A binder for this site had to negotiate a surface of mixed charge, where acidic side chains lay close to an arginine and a lysine, and a tryptophan and a phenylalanine offered nonpolar faces. A charge that suited one neighbour could repel the next. The target was a macro domain-containing protein from an Anaerolineae bacterium. All structures and binding effects described here came from computation, not measurement.

Target sequence: METSLNHVTLKLIQGNLTELVVDAIVNSTTTDFDLTLGTGEQILRKGGMSIRAAVQQHIPGEEGQSVLTTAGNLPSRYVIHAVGPRMGSGNERGKLASAVWNTLKLAVQHQLASIAFPPISIGALGYPVEGCATVMAQKIVDFTFEDTVPLKTIIVCLETASTFHIFEQAFRREVETARADAP

Starting minibinder, 71 residues: QLTAEELERLFRRFRRLLRRWLPEAYADPAIRARAAAITSLDEVRRIYDGLAREHGASPEDQPDFWGDLYQ

The binder met the target through helix 1, helix 5 and its C-terminal residue. Each variant was made from, and compared with, the template, meaning the best design up to that point.

The first variant combined Arg9 to Tyr, Arg20 to His and Tyr26 to His. In binder helix 1, Arg9 had grazed target Phe145 and Glu146, while Arg20 had lain against Gln138 and formed salt bridges with Asp142 and Glu174, close to the like charge of target Arg93. Tyr26, in helix 2, had no lasting contact. Note on these mutations: predicted binding went down sharply. No reliable pose emerged. Loss of the Arg20 salt bridges was a plausible cause, though the three effects could not be separated.

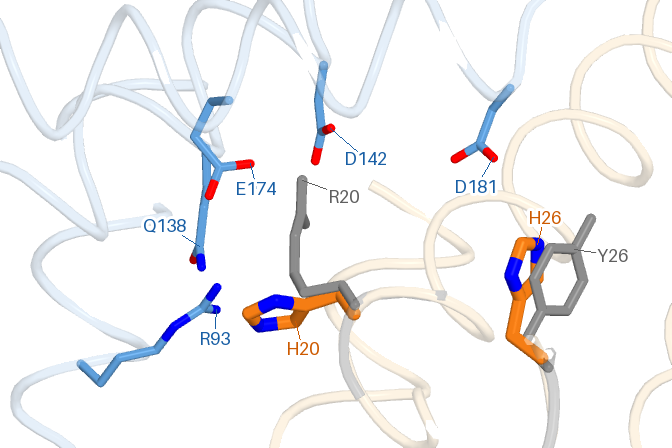
Arg20 to His and Tyr26 to His are overlaid on the template's pose, with old side chains gray, new ones orange, and target residues, including Gln138, Asp142 and Glu174, blue. Each close-up shows one of several predicted models, with close polar atoms joined by dashes; the text follows the consensus of the predictions, so the two can differ.

Gln71 to Leu changed the binder's terminal loop residue, which had rested on target Trp101 and hydrogen-bonded to Lys139. The short version for this mutation: binding was predicted to worsen. Leucine touched target Ala97, Ser98, Trp101 and Lys139 and made a backbone hydrogen bond to Trp101, but binder Trp21 lost its contact with target Arg93. Fitting the leucine may have shifted the binder at a cost elsewhere.

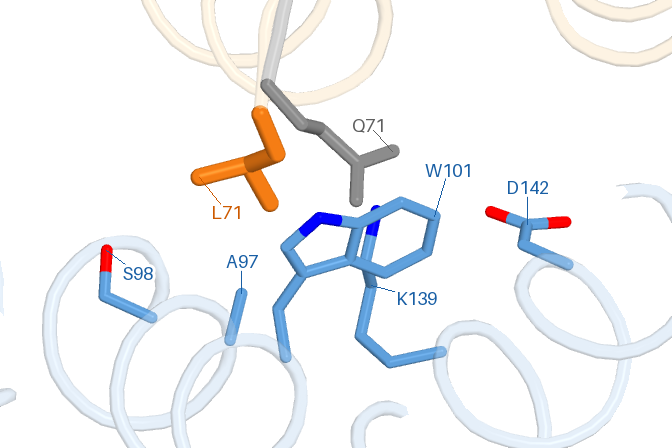
Gln71 to Leu is shown with target Ala97, Ser98, Trp101 and Lys139.

Arg20 to Thr put a short polar residue where helix 1 had reached target Gln138, Asp142 and Glu174. It left the design a much weaker binder in the prediction. Threonine only brushed Gln138, presumably lacking both the length and the charge to engage the carboxylates. A new hydrogen bond from binder Gln71 to target Ser98 did not compensate.

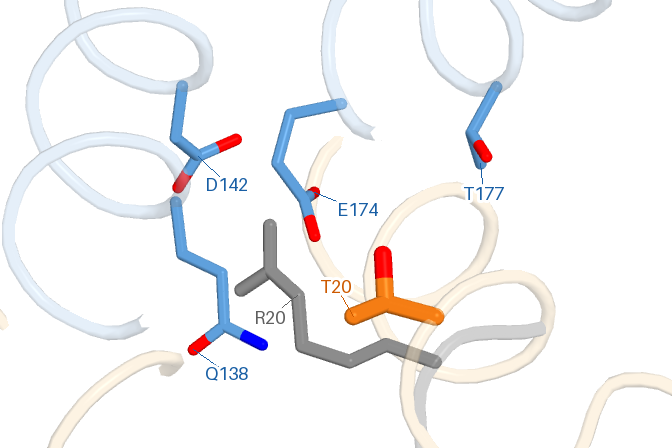
Arg20 to Thr is shown with target Gln138, Asp142, Glu174 and Thr177.

Arg12 to Ile, Arg16 to Asp and Arg20 to Met came together in helix 1. Arg12 had no regular partner, Arg16 had lain against target Phe145 and Asp181, and Arg20 had paired with Asp142 and Glu174. Note on this trio: computed binding fell steeply. The binder could not be placed with confidence. Removing three positive charges and adding a negative one probably made the helix a poor match for this acidic stretch.

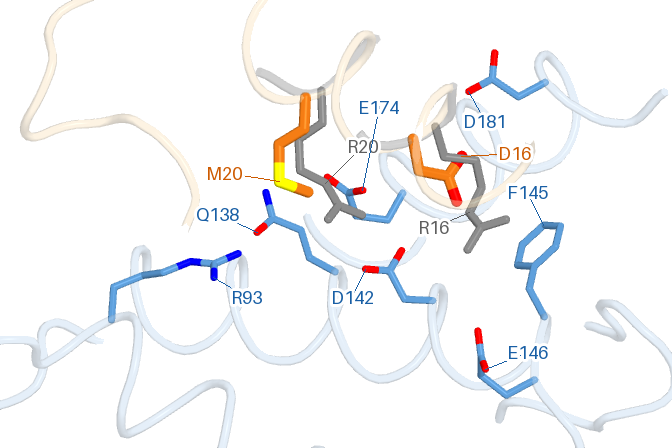
Arg20 to Met and Arg16 to Asp are overlaid on the template's pose near target Asp142, Phe145, Glu174 and Asp181.

Gln71 to Pro replaced the terminal glutamine that had touched target Trp101 and hydrogen-bonded to Lys139. The short version for the proline: better binding was expected, and this variant became the template. Pro71 kept the Trp101 contact without the hydrogen bond, so that bond appeared dispensable. A compact, rigid ring may have settled against the indole without the adjustment that leucine seemed to require. In this template, binder Arg20 no longer showed its salt bridge to target Glu174.

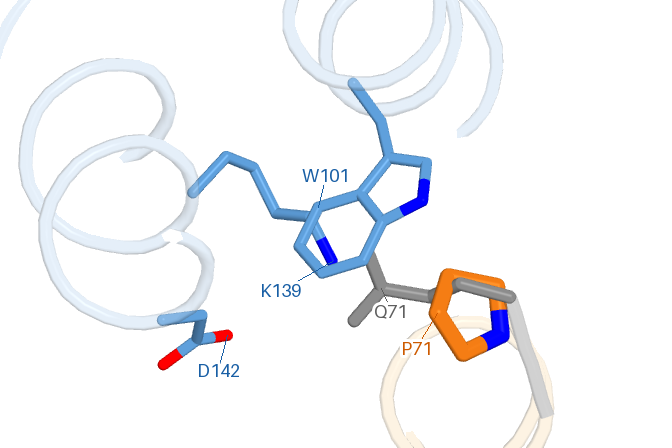
Gln71 to Pro is shown with target Trp101, Lys139 and Asp142.

Arg20 to Glu reversed the charge of the side chain that had leaned on target Gln138 and paired with Asp142. The reversal left a far weaker predicted binder, with no dependable pose. Glutamate might have suited nearby target Arg93, but the result suggested that the acidic neighbours mattered more here.

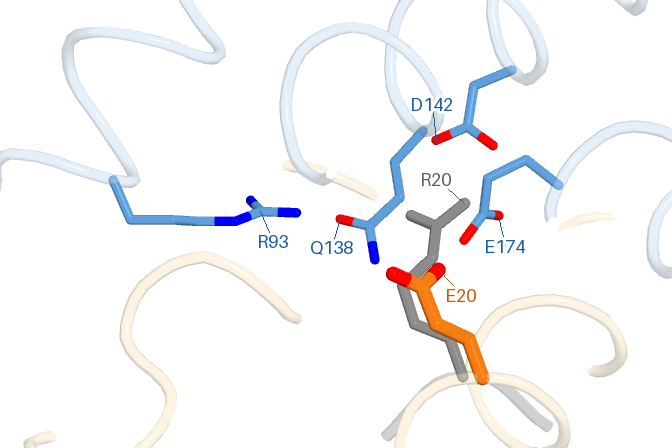
Arg20 to Glu is overlaid on the template's pose among target Arg93, Gln138, Asp142 and Glu174.

Arg20 to Leu placed a hydrocarbon side chain at the same contact with target Gln138 and Asp142. Note on the leucine: modelled binding went far down. The bound arrangement was uncertain, but leucine could offer a carboxylate neither charge nor hydrogen bonds, which probably explained the loss.

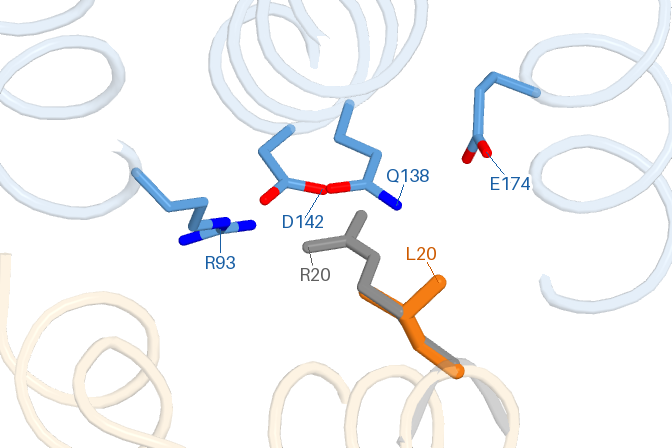
Arg20 to Leu is overlaid on the template's pose among target Arg93, Gln138, Asp142 and Glu174.

Asp68 to Gly removed a helix 5 side chain that had bridged target Arg93 and Lys139 while sitting near the like charge of Asp142. The short version for the glycine: much worse binding was predicted. No trustworthy pose was found. The salt bridges apparently outweighed any repulsion from Asp142, and glycine may also have loosened the helix.

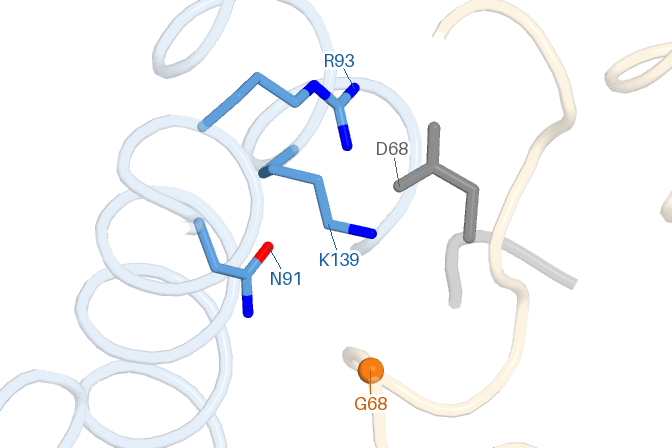
Asp68 to Gly is overlaid on the template's pose beside target Asn91, Arg93 and Lys139.

Arg20 to Tyr brought an aromatic ring to the position that had contacted target Gln138 and Asp142. It left the design a much poorer binder by computation, without a settled pose. Size and a hydroxyl group seemed to be no substitute for a positive charge on a long, flexible chain.

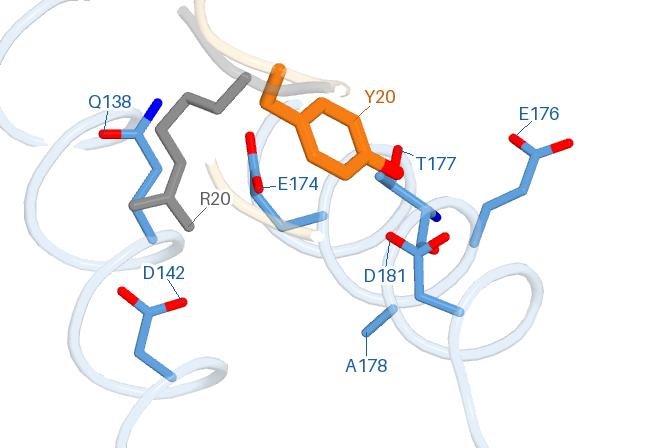
Arg20 to Tyr is overlaid on the template's pose near target Gln138, Asp142, Glu174 and Thr177.

Arg13 to Tyr altered the helix 1 residue that had formed a salt bridge with Glu146, in a target loop. Note on this mutation: predicted binding dropped heavily. The complex was too uncertain to show new contacts, but the result suggested that this ion pair helped to anchor the helix.

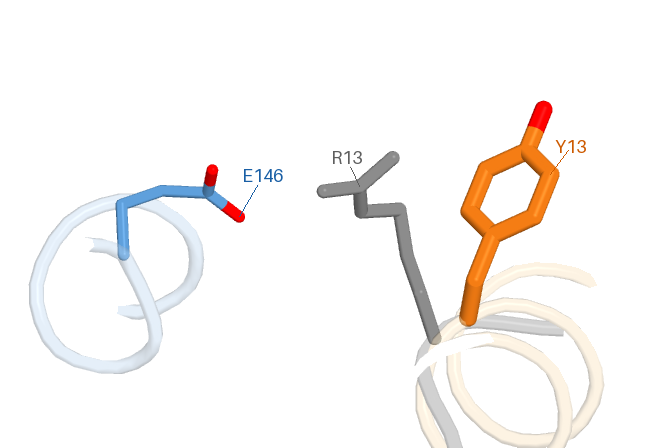
Arg13 to Tyr is overlaid on the template's pose beside target Glu146.

Arg13 to Lys was paired with Asp64 to Gln. The arginine had bridged to target Glu146, and the aspartate, in helix 5, had rested against target Arg93. The short version for the pair: worse binding was expected. Lys13 scarcely reached Glu146, while Gln64 traded the Arg93 contact for hydrogen bonds to target Asn91 and the backbone of Gly94. Either lysine's shorter reach or the loss of negative charge near Arg93 could have been responsible.

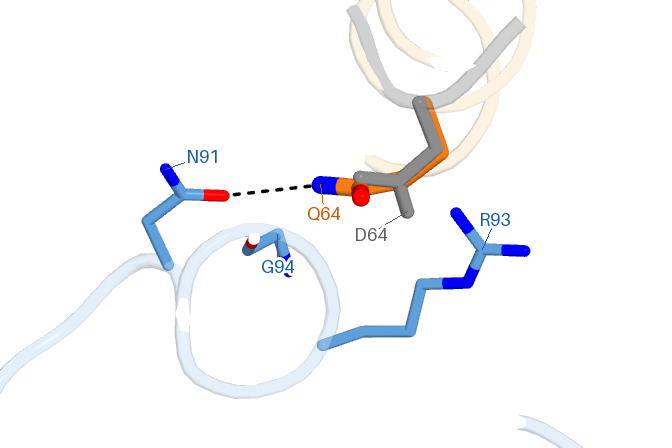
Asp64 to Gln is shown with target Asn91, Arg93 and Gly94.

Arg13 to Asn swapped the partner of target Glu146 for a short, neutral amide. The swap left a far weaker binder in the prediction, and no convincing pose. As with tyrosine, the missing salt bridge was the likeliest reason.

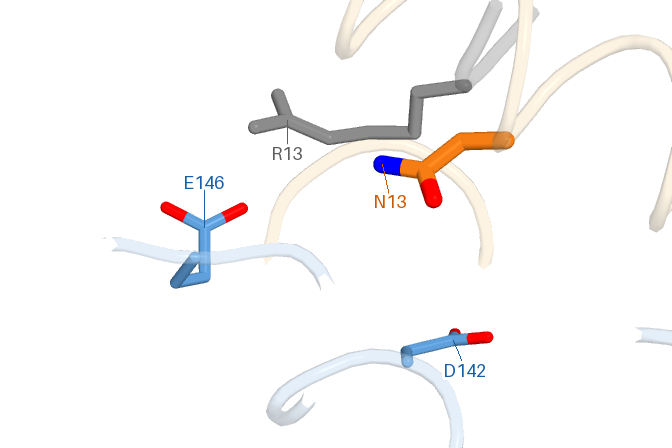
Arg13 to Asn is shown with target Asp142 and Glu146.

Arg13 to Ile, Asp64 to Thr and Asp68 to His changed both contact helices. On the target, Arg13 had paired with Glu146, Asp64 had touched Arg93, and Asp68 had bridged Arg93 and Lys139. Note on this combination: computed binding went down greatly. The binder's placement was unresolved. That fitted the earlier single mutations at positions 13 and 68, but revealed little about Thr64.

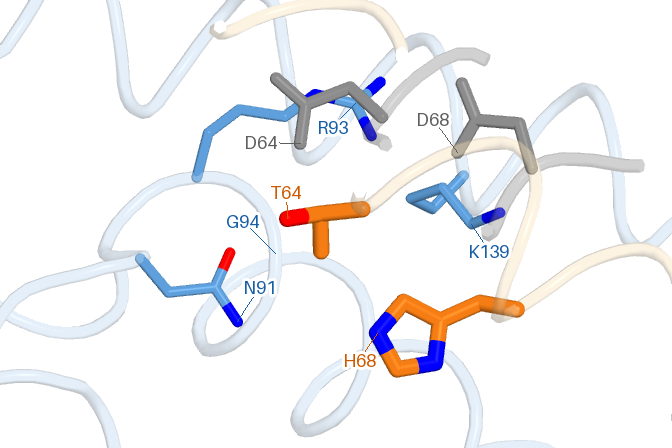
Asp68 to His and Asp64 to Thr are overlaid on the template's pose near target Asn91, Arg93, Gly94 and Lys139.

Arg20 to Lys and Pro71 to Ala replaced, respectively, the partner of target Gln138 and Asp142 and the ring lying on Trp101. The short version for these two: far worse predicted binding. No reliable pose was obtained. Position 20 may have needed arginine's reach and flat guanidinium group as well as its charge, though the loss of proline clouded that inference.

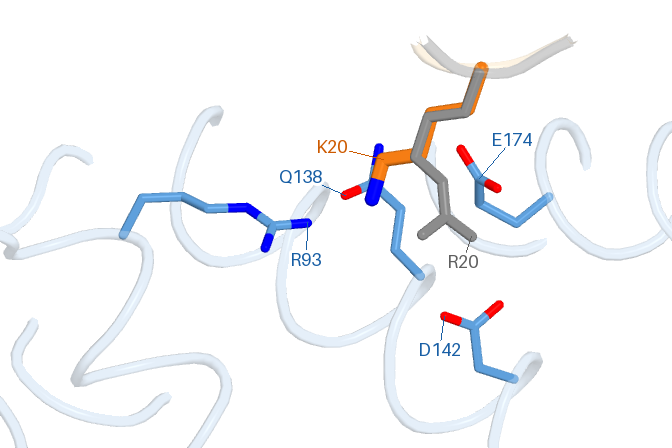
Arg20 to Lys is overlaid on the template's pose among target Arg93, Gln138, Asp142 and Glu174.

Arg9 to Lys and Arg15 to Pro both fell in helix 1, where Arg9 had only skimmed target Phe145 and Arg15 had made no consistent contact. Together they left a stronger predicted binder, which became the template. Lys9 formed a salt bridge with target Asp147, although binder Glu5 now sat near that same negative charge and Arg16 lost its contact with target Asp181. The new ion pair was a plausible source of the gain, but neither mutation was tested alone. Proline usually strains a helix, and the contacts did not explain its role.

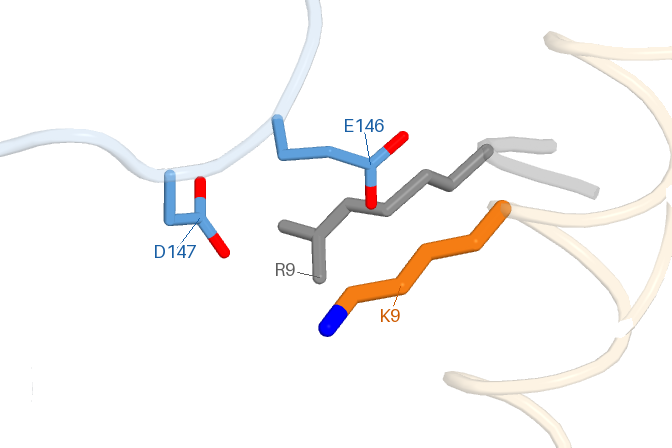
Arg9 to Lys is shown near target Glu146 and Asp147, with the previous binder overlaid on the variant's pose.

Arg20 to Gln came with Pro71 to Leu. In this template, Arg20 had touched target Gln138 and bridged both Asp142 and Glu174, and Pro71 had lain on Trp101. Note on the pair: modelled binding fell a long way. Gln20 kept the Gln138 contact and hydrogen-bonded to Asp142, while Leu71 touched target Ser98 and Trp101. A neutral hydrogen bond was probably a poor replacement for the salt bridges, and the leucine, unfavorable earlier, may have added to the cost.

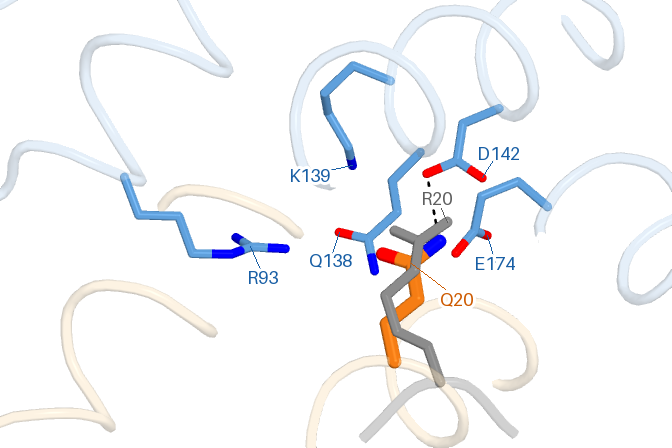
Arg20 to Gln is shown with target Arg93, Gln138, Asp142 and Glu174.

Ile38 to Val in a loop, Arg53 to Ala in helix 4 and Pro63 to Arg in helix 5 changed binder residues that had no persistent target contact. The short version for these three: better binding was predicted, and the variant became the template. Arg63 lay against target Asn91 and hydrogen-bonded to it, Val38 and Ala53 stayed out of the interface, and binder Arg20 lost its bridge to Glu174. The added contact may have helped, as might removing a proline from helix 5, but no single mutation could be credited.

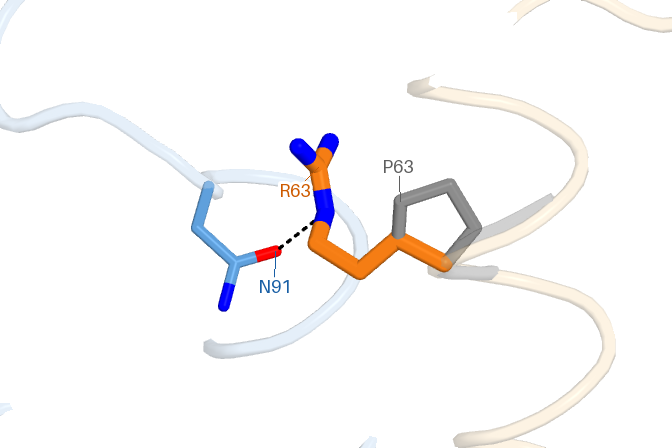
Pro63 to Arg is shown with target Asn91.

Arg20 to Leu was then made in this template, where the arginine had still touched target Gln138 and paired with Asp142. It left the design a much weaker binder by prediction. This time a pose was obtained, in which leucine kept the Gln138 contact but had none with Asp142. Packing alone was apparently insufficient, even with new contacts elsewhere.

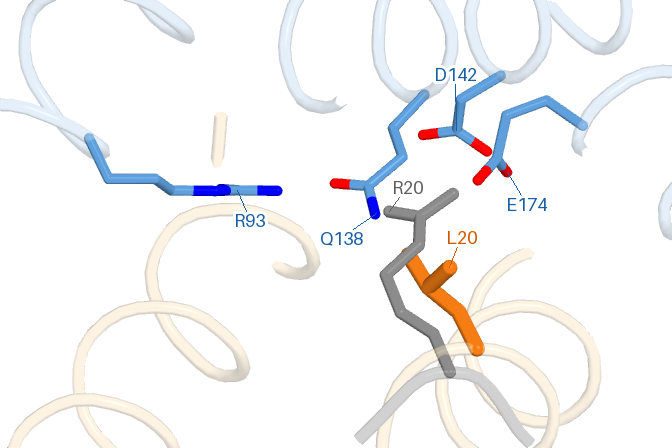
Arg20 to Leu is shown with target Arg93, Gln138, Asp142 and Glu174.

The best design overall carried Arg9 to Lys, Arg15 to Pro, Ile38 to Val, Arg53 to Ala, Pro63 to Arg and Gln71 to Pro. It was predicted to bind far better than the starting design, and its interface was modelled with confidence.

Final sequence: QLTAEELEKLFRRFPRLLRRWLPEAYADPAIRARAAAVTSLDEVRRIYDGLAAEHGASPEDQRDFWGDLYP

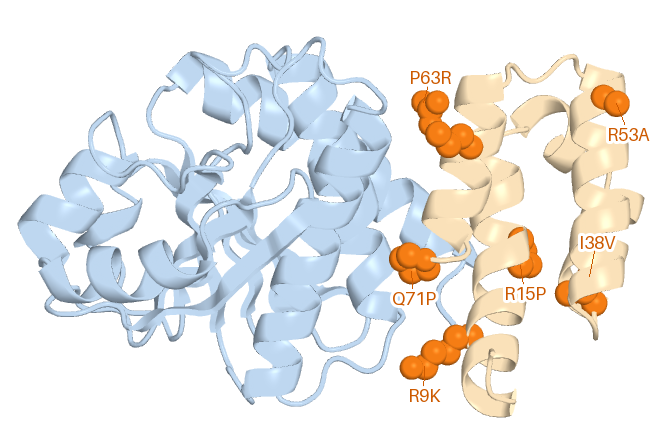
The whole final complex is shown with the target pale blue, the binder pale orange, and side chains that differ from the start as orange spheres.

The predictions favored a row of long, positive side chains on binder helix 1, facing the target's acidic residues. In the final complex, Lys9 paired with target Asp147, Arg13 with Glu146, Arg16 and Arg20 with Asp142, and Arg19 with Asp181. The case for arginine was strongest at position 20, where every variant that replaced it fared far worse, and next strongest at position 13. Lysine was never shown to be an adequate substitute at either, although it was tried only alongside other mutations. Arg16 was never changed alone, and Arg19 and Trp21 were not changed at all, so their value was inferred mainly from contacts.

On helix 5, the predictions favored an acidic residue at position 68, between target Arg93 and Lys139. The best design also kept Asp64 against Arg93 and placed Arg63 by target Asn91, though neither effect was isolated. At position 71, proline against target Trp101 was preferred to glutamine or leucine. The predictions argued against neutral or acidic residues at position 20, neutral ones at 13, and removing the carboxylate at 68. They also cautioned against judging by contacts alone: extra packing at the terminus did not ensure better predicted binding, and a nearby like charge was worth tolerating where the same side chain held a salt bridge.